# Fitting a nanobody to the helical face of a carrier domain

The surface covered by this nanobody was a largely helical patch of leucines and isoleucines, interspersed with serines and a histidine and bordered by acidic residues. It belonged to a carrier domain-containing protein from a Flavobacteriales bacterium. Nothing here was measured: structures and outcomes alike were computational predictions.

Target: MGIHSNKILIQTEIMTKEDFFNQVEELLELEGELETNADTSIEDILEIDSLGHITLISLIKDSFGVEIKAEDFSQFDTLEDIVSKIGEANFA

Starting nanobody: QVQLVESGGGLVQAGGSLRLSCAASGFTTDLYVIHWYRQAPGKEREWVAAIIYDSDFTHYADSVKGRFTISRDNAKNTVYLQMNSLKPEDTAVYYCNVKELISVGRFEDYWGQGTQVTVSS

Structure prediction before any mutation:
Amino acid sequence: MGIHSNKILIQTEIMTKEDFFNQVEELLELEGELETNADTSIEDILEIDSLGHITLISLIKDSFGVEIKAEDFSQFDTLEDIVSKIGEANFA
Amino acid sequence: QVQLVESGGGLVQAGGSLRLSCAASGFTTDLYVIHWYRQAPGKEREWVAAIIYDSDFTHYADSVKGRFTISRDNAKNTVYLQMNSLKPEDTAVYYCNVKELISVGRFEDYWGQGTQVTVSS
């Protein structure tokens, strides 16, 4: 994917929560740093990658059409809280 | 084109304070993070602090936590680094940096010219 970026076509379908967590891990380069799942701390992610807020905002808008603002992150403890903000119905 | 101009550097005694400014213009999106970096003579450039523009989220390197505060003035398109309790080891050229998100996974990276901070013992 990273070399050719052909995996863009996967974004035309409603993704699972696991797909979303995998994209978060990949885009923020968390592999080996954090286990990325529903319980993963937002604070821990953002300590690792200072670009985490804007990357997540962009991913969520592109994948779900849902707009999250940077200030909304003060309300999130874990990735599951982001899933709830997106809306459970938006996941496969 | 993003342009960044730092100011506010100078000579200060240990224990003193300085406030650095970074005037920023030319953004094409509203998704960017503003950072301060510094580089001491003979050392690699190191990250100091970050703020997401138009938010309260800030991050600091351990070496400056509790002494430095990053903040913004949206009306002036300016980011500040308030440096208190300065130590000789804070002596460095301080750089403003912006990483602007152009598309998912793609950033553009902009640097200012730097401003010298010298802390005498």
């Amino acid at each position: 994917m990273g070399i050719h970026s052909n995996k863009i076509l996967i974004q035309t379908e409603i993704m699972t929560k696991e797909d979303f967590f995998n994209q978060v891990e990949e885009l923020l380069e968390l592999e080996g740093e954090l286990e990325t799942n529903a319980d993963t701390s937002i604070e821990d992610i953002l300590e690792i990658d200072s670009l985490g807020h804007i990357t997540l905002i962009s991913l969520i808008k592109d994948s779900f059409g849902v707009e999250i603002k940077a200030e909304d992150f003060s309300q999130f403890d874990t990735l599951e809280d982001i899933v709830s903000k997106i809306g459970e119905a938006n996941f496969a | 084109q993003v342009q960044l101009v730092e100011s506010g550097g100078g000579l200060v005694q240990a224990g003193g304070s300085l406030r650095l400014s970074c005037a920023a213009s030319g953004f094409t999106t509203d998704l960017y993070v503003i950072h301060w970096y510094r580089q001491a003579p003979g050392k690699e450039r190191e990250w100091v602090a970050a703020i997401i523009y138009d938010s309260d989220f800030t991050h600091y390197a351990d070496s400056v936590k509790g002494r430095f505060t990053i903040s913004r003035d949206n009306a002036k398109n300016t980011v500040y680094l308030q440096m208190n309790s300065l130590k000789p080891e804070d002596t460095a050229v301080y750089y403003c940096n912006v990483k602007e998100l152009i598309s998912v996974g793609r950033f553009e990276d902009y640097w200012g010219q730097g401003t010298q901070v010298t802390v005498s013992s």

Numbering is sequential along each chain, with no antibody scheme. At the start, binder Leu31, Val33 and Phe107 gathered around target Ile54, and binder His35 hydrogen-bonded to target Ser50. CDR2 covered target His53, while CDR3 reached target Ser58 and Leu27. Each round altered the best design so far, called the baseline.

## CDR2 beside target His53

Round 1 combined I52V and S55T, and the variant was predicted to associate more readily than the starting design. Binder residue 52 still rested on target His53, and residue 55 still grazed target Ala70, while binder Val33 gained contact with target Ser50. The loops may have settled more snugly, though neither change was tested alone. Both were carried forward.

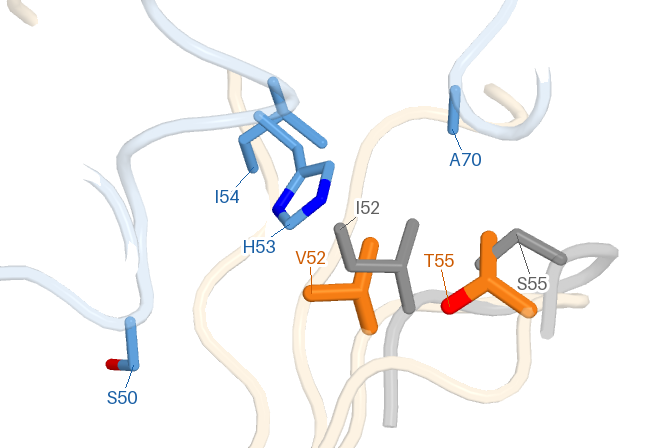
I52V and S55T near target Ser50, His53, Ile54 and Ala70, with old side chains gray, new ones orange and target residues blue. Here and below, any dashes link polar atoms that lie close in one sampled model; the text counts only contacts that most of the models share.

In round 2, F57I brought a predicted gain in affinity over the baseline and was kept. The binder's phenylalanine had lain against target His53, Phe73 and Ser74, whereas isoleucine met His53 and Ala70. Binder Val52 also eased away from target His53. A compact, branched side chain seemingly suited this spot better than a broad ring.

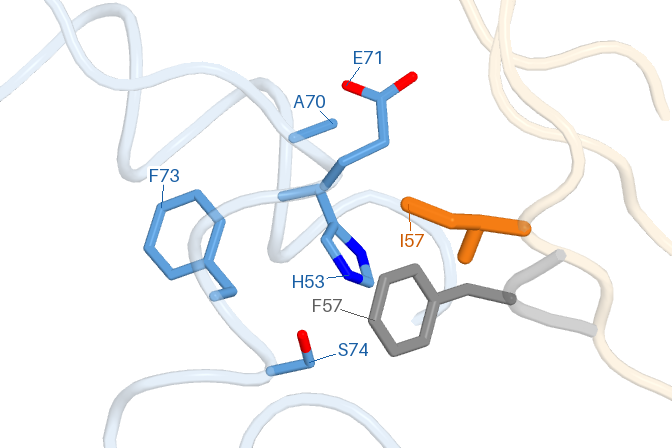
F57I beside target His53, Ala70, Phe73 and Ser74.

## Around target Ser58 and the CDR2 turn

Round 3 tried L101E, which left the modelled binder far worse at binding. Binder Leu101 had covered target Ile54 and Ser58, and the glutamate variant could not be placed reliably. Burying a charge against isoleucine was a plausible cost, and leucine stayed.

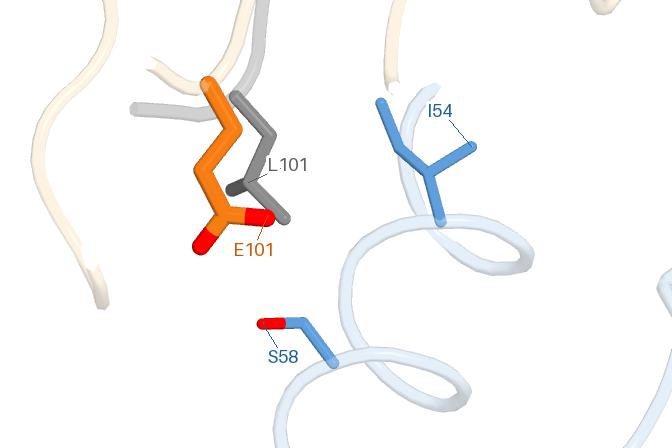
L101E superimposed on the earlier pose, with target Ile54 and Ser58.

The round 4 variant, Y53G with D54N, behaved as an improved binder in the prediction. Binder residue 53 had no consistent target contact before or after, and residue 54 lost a faint touch with target Glu71. Contacts did not explain the gain, though removing a negative charge near glutamate, or relaxing the turn with glycine, might have helped. Both changes joined the baseline.

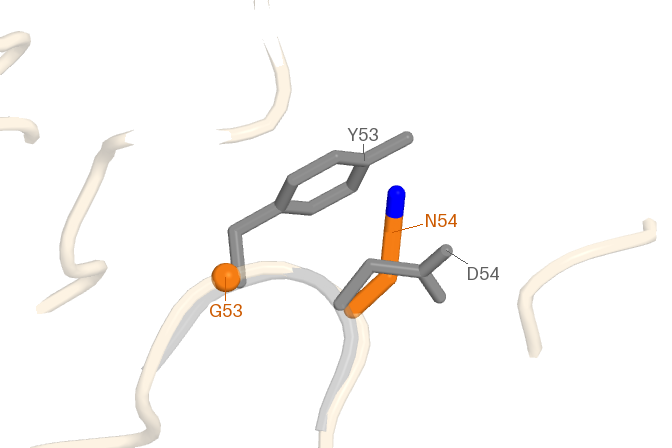
Y53G and D54N, with no target residue near enough to draw.

Round 5 repeated L101E on the new baseline, and the variant was predicted to associate far less readily. Replacing the leucine over target Ile54 and Ser58 again left no dependable binding arrangement, so the remodelled CDR2 apparently could not compensate.

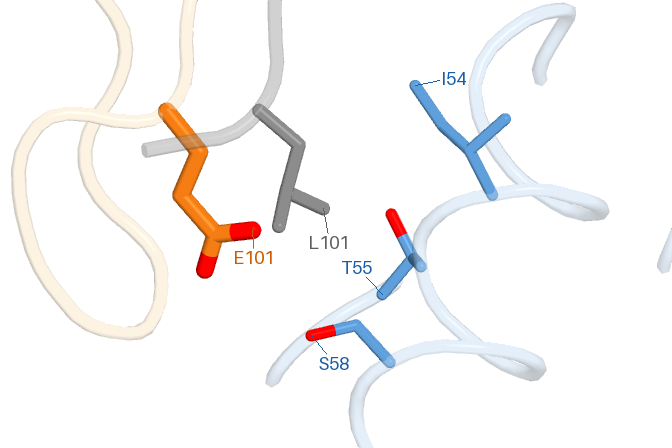
L101E overlaid on the earlier pose, near target Ile54, Thr55 and Ser58.

In round 6, S103R showed a computed loss of affinity against the baseline. Binder Ser103 had skimmed target Ser58, but arginine found no stable partner, and binder Thr55 lost its contact with target Glu71. Adding positive charge was evidently not enough, even against an acidic target.

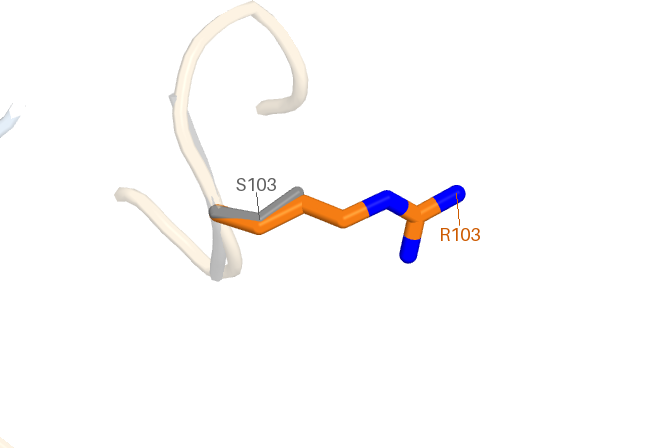
S103R, with no target residue within drawing range.

Round 7 paired V52I with S103R and left the binder far worse in the model. Binder Ile52 pressed on target His53, which valine had only brushed, while Arg103 remained unengaged. Binder Leu101 lost target Ser58, and binder Val104 lost target Leu59. The drop exceeded that for S103R alone, suggesting that extra bulk at 52 disturbed how CDR3 sat. Neither change was kept.

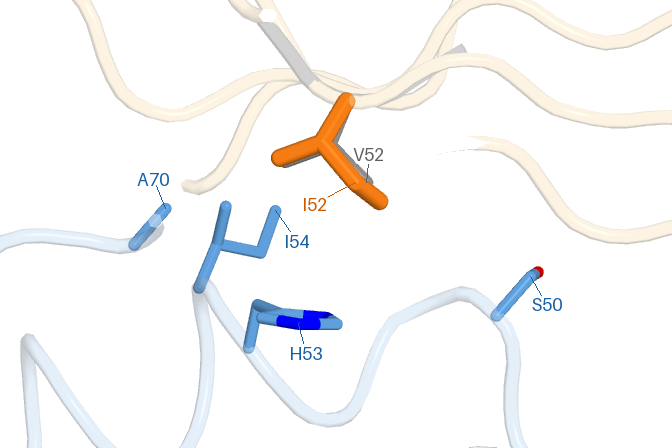
V52I among target Ser50, His53, Ile54 and Ala70.

The round 8 variant, T55N with I57Y, behaved as a severely compromised binder in the calculation. Binder Thr55 had leaned on target Glu71, and binder Ile57 on target His53 and Ala70. The variant had no trustworthy placement, so crowding by tyrosine was only a guess, and asparagine could have contributed.

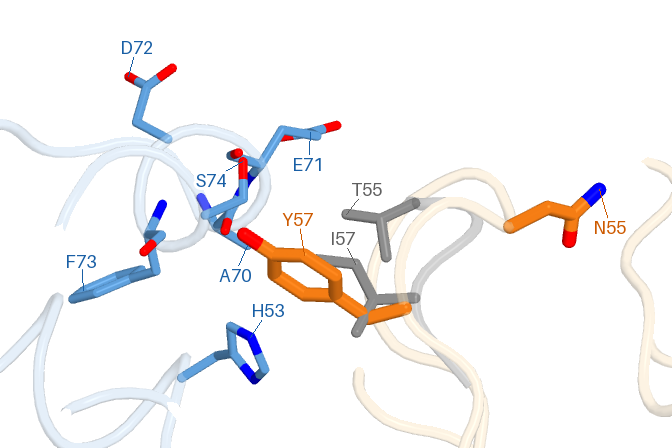
T55N and I57Y laid over the earlier pose, beside target His53 and Ala70 through Ser74.

## CDR1 and CDR3 along the central helix

Round 9 introduced H35Y, and the variant was predicted to associate far less readily than the baseline. Binder His35 had hydrogen-bonded to target Ser50, and no convincing complex emerged with tyrosine. Although tyrosine can also form hydrogen bonds, its longer reach probably did not fit.

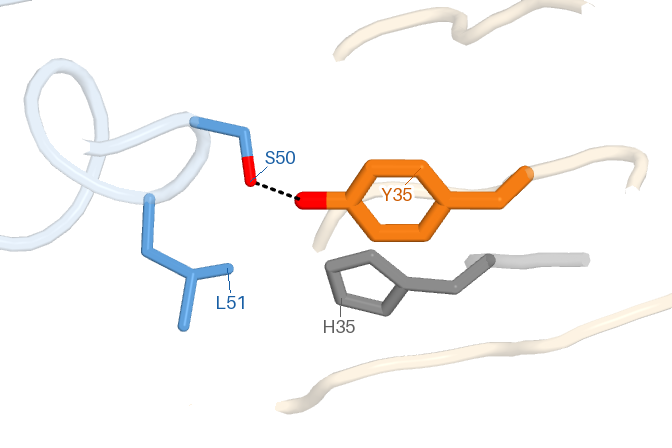
H35Y next to target Ser50 and Leu51.

In round 10, L31I with L101S showed a large predicted loss of affinity. Both binder leucines had touched target Ile54, with Leu101 also reaching target Ser58, and the variant's position was uncertain. Serine offers little nonpolar surface and isoleucine branches closer to the backbone, so either could have spoiled the fit.

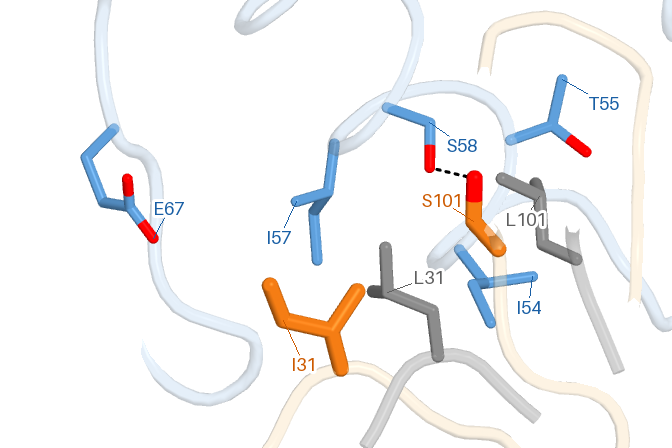
L31I and L101S near target Ile54, Thr55, Ile57 and Ser58.

Round 11 made L101V and G105D, leaving the modelled binder much worse at binding. Binder Leu101 had spanned target Ile54 and Ser58, and binder Gly105 had just reached target Leu27. No reliable complex was obtained. Valine may have been too short, aspartate may have been unwelcome beside leucine, or both.

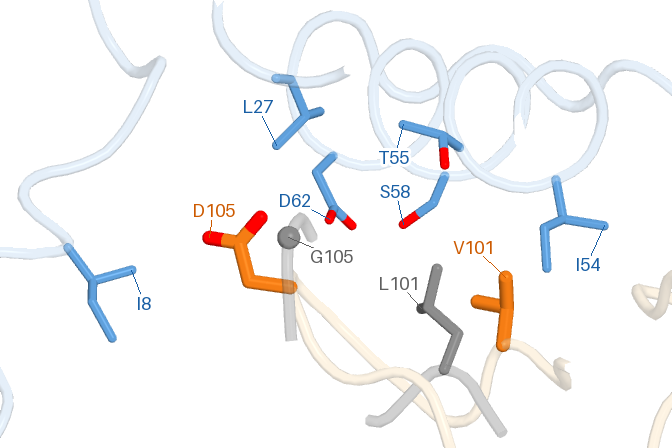
L101V and G105D with target Leu27, Ile54, Ser58 and Asp62.

The round 12 variant, V104A, behaved as a weaker binder in the prediction. Binder Val104 had nestled among target Leu27, Ser58, Leu59 and Asp62. Alanine instead made a backbone hydrogen bond to target Ser58, which apparently did not repay the lost packing. The baseline stood.

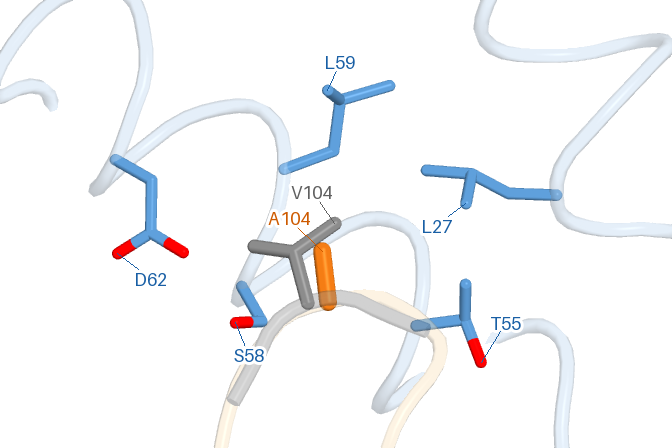
V104A facing target Leu27, Ser58, Leu59 and Asp62.

Round 13 combined V33M and I57R, and the variant was expected to associate far less readily. Binder Val33 had fitted against target Ser50, Leu51 and Ile54, and binder Ile57 against target His53 and Ala70. Both replacements were longer and more flexible, so either might have overfilled its site, but the complex was too uncertain to tell.

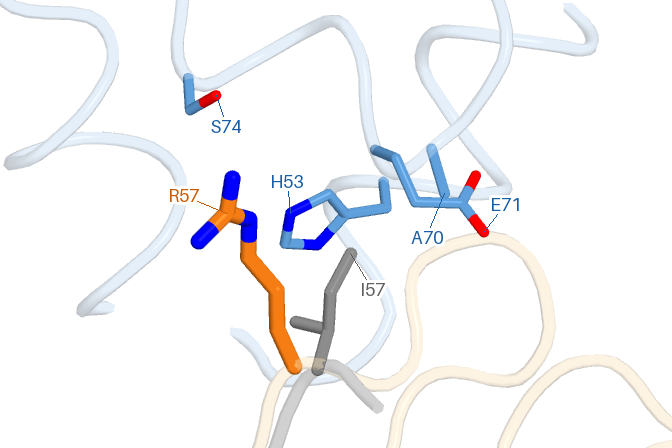
I57R placed on the earlier pose, near target His53, Ala70, Glu71 and Ser74.

In round 14, F107Y showed a computed loss of affinity. The binder's ring kept its contacts with target Leu51 and Ile54 and added a hydrogen bond to target Thr55, so contacts alone did not explain the result. Stripping water from the hydroxyl may have cost more than the bond returned. Phenylalanine stayed.

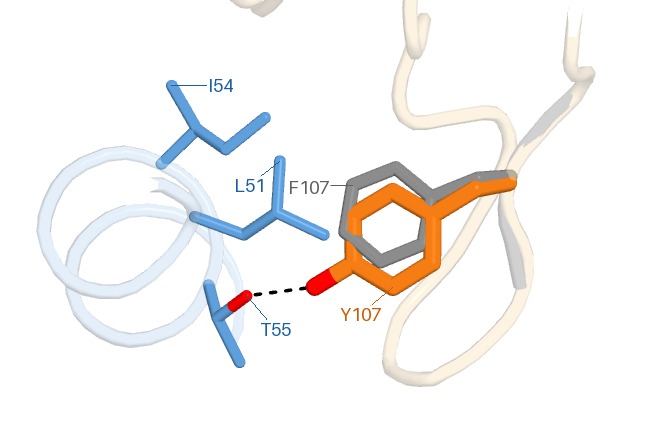
F107Y against target Leu51, Ile54 and Thr55.

## The flanks near target Glu71 and Leu27

Round 15 tried I34V with T55S, which left the binder worse in the model. Binder residue 34 made no lasting target contact in either form, while Ser55 only grazed target Glu71, where threonine had packed. The missing methyl group may have mattered, though an internal effect of I34V was also possible.

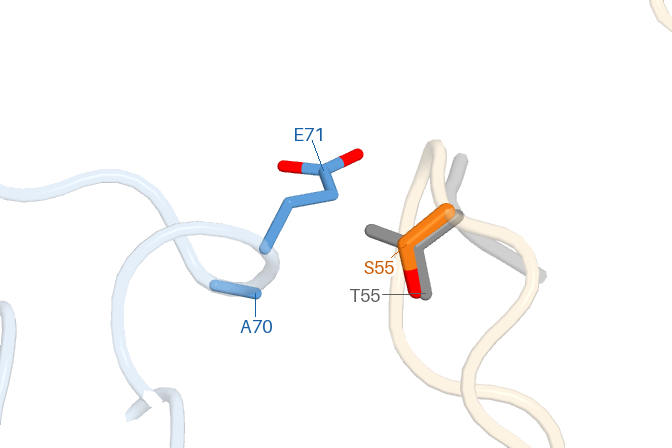
T55S beside target Ala70 and Glu71.

The round 16 variant, L101V with G105S, behaved as a much poorer binder in the prediction. Binder Val101 held target Ile54 but lost Ser58, and binder Ser105 skimmed target Leu27 as glycine had. Binder Thr55 also lost target Glu71. This fitted a need for leucine's reach, although L101V was never tested alone.

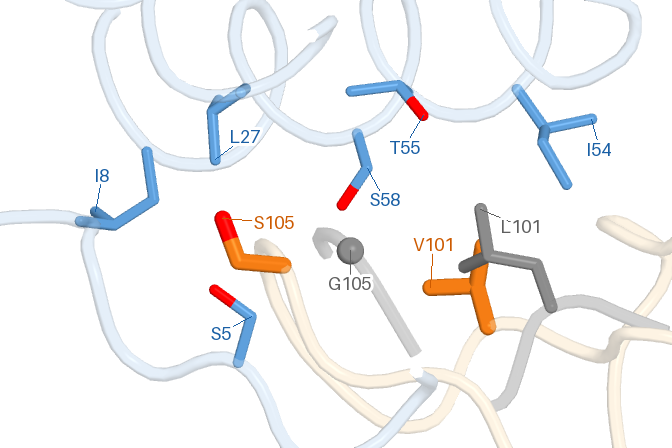
L101V and G105S near target Ile8, Leu27, Ile54 and Ser58.

Round 17 paired T55S with I57F, and the variant was predicted to associate far less readily than the baseline. Binder Phe57 spread across target His53, Ala70, Glu71, Phe73 and Ser74, and binder Val52 regained target His53. However, binder Ser55 traded target Glu71 for a faint touch on Ala70, binder Val33 and His59 lost target Ser50, and binder Leu101 lost target Ile54. Wider contact at the edge seemed to come at the centre's expense.

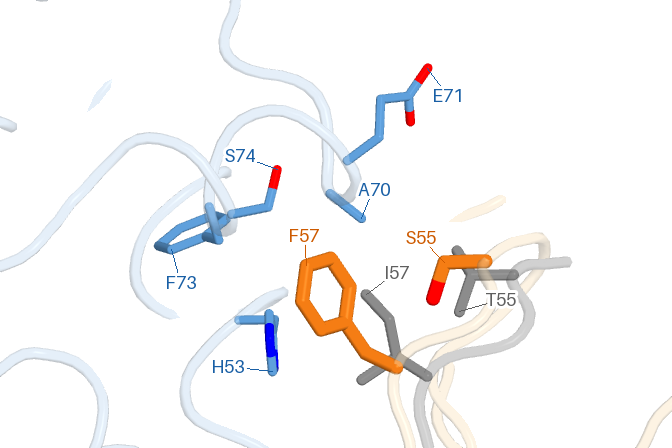
T55S and I57F with target His53, Ala70, Glu71, Phe73 and Ser74.

In round 18, Y32K with I57V showed a large predicted loss of affinity, and neither was kept. Binder Tyr32 had lightly touched target Ile54, and binder Ile57 had sat on target His53 and Ala70. Without a credible complex the cause stayed open: lysine might have unsettled CDR1, or valine might have underfilled its site.

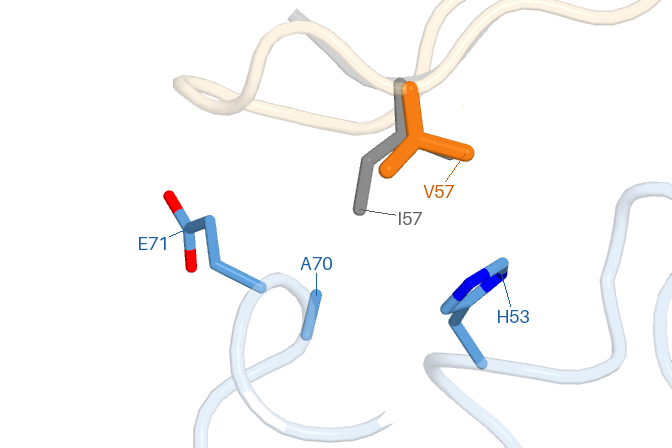
I57V mapped onto the earlier pose, beside target His53, Ala70 and Glu71.

## The whole interface

The best design came from round 4 and carried I52V, Y53G, D54N, S55T and F57I. It was predicted to bind far better than the start, with moderate confidence in its modelled interface.

Final nanobody: QVQLVESGGGLVQAGGSLRLSCAASGFTTDLYVIHWYRQAPGKEREWVAAIVGNTDITHYADSVKGRFTISRDNAKNTVYLQMNSLKPEDTAVYYCNVKELISVGRFEDYWGQGTQVTVSS

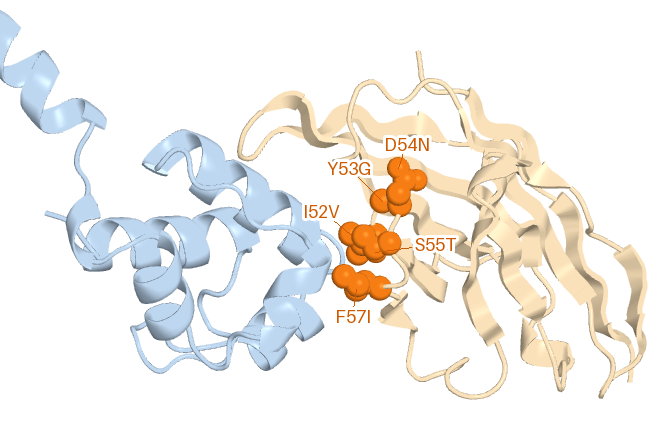
The final complex, with the target pale blue, the binder pale orange and side chains that differ from the start as orange spheres.

The predictions favored nonpolar cover for target Ile54 from binder Leu31, Val33, Leu101 and Phe107, with Val33, Lys99 and Phe107 also covering target Leu51. They favored a leucine at binder 101 reaching target Ser58, a valine at binder 104 against target Leu27 and Leu59, and a histidine at binder 35 bonded to target Ser50. Binder His59 bonded to the backbone of target Leu46 but was never varied.

In CDR2, the preferred combination was Val52, a Gly53 and Asn54 turn, Thr55 against target Glu71, and binder Ile57 against target His53 and Ala70. The predictions argued against an aromatic ring at binder 57, glutamate at 101, arginine at 103, alanine at 104 and tyrosine at 35 or 107. On this surface, they favored preserving the close central fit over adding a hydrogen bond or widening contact at the edge.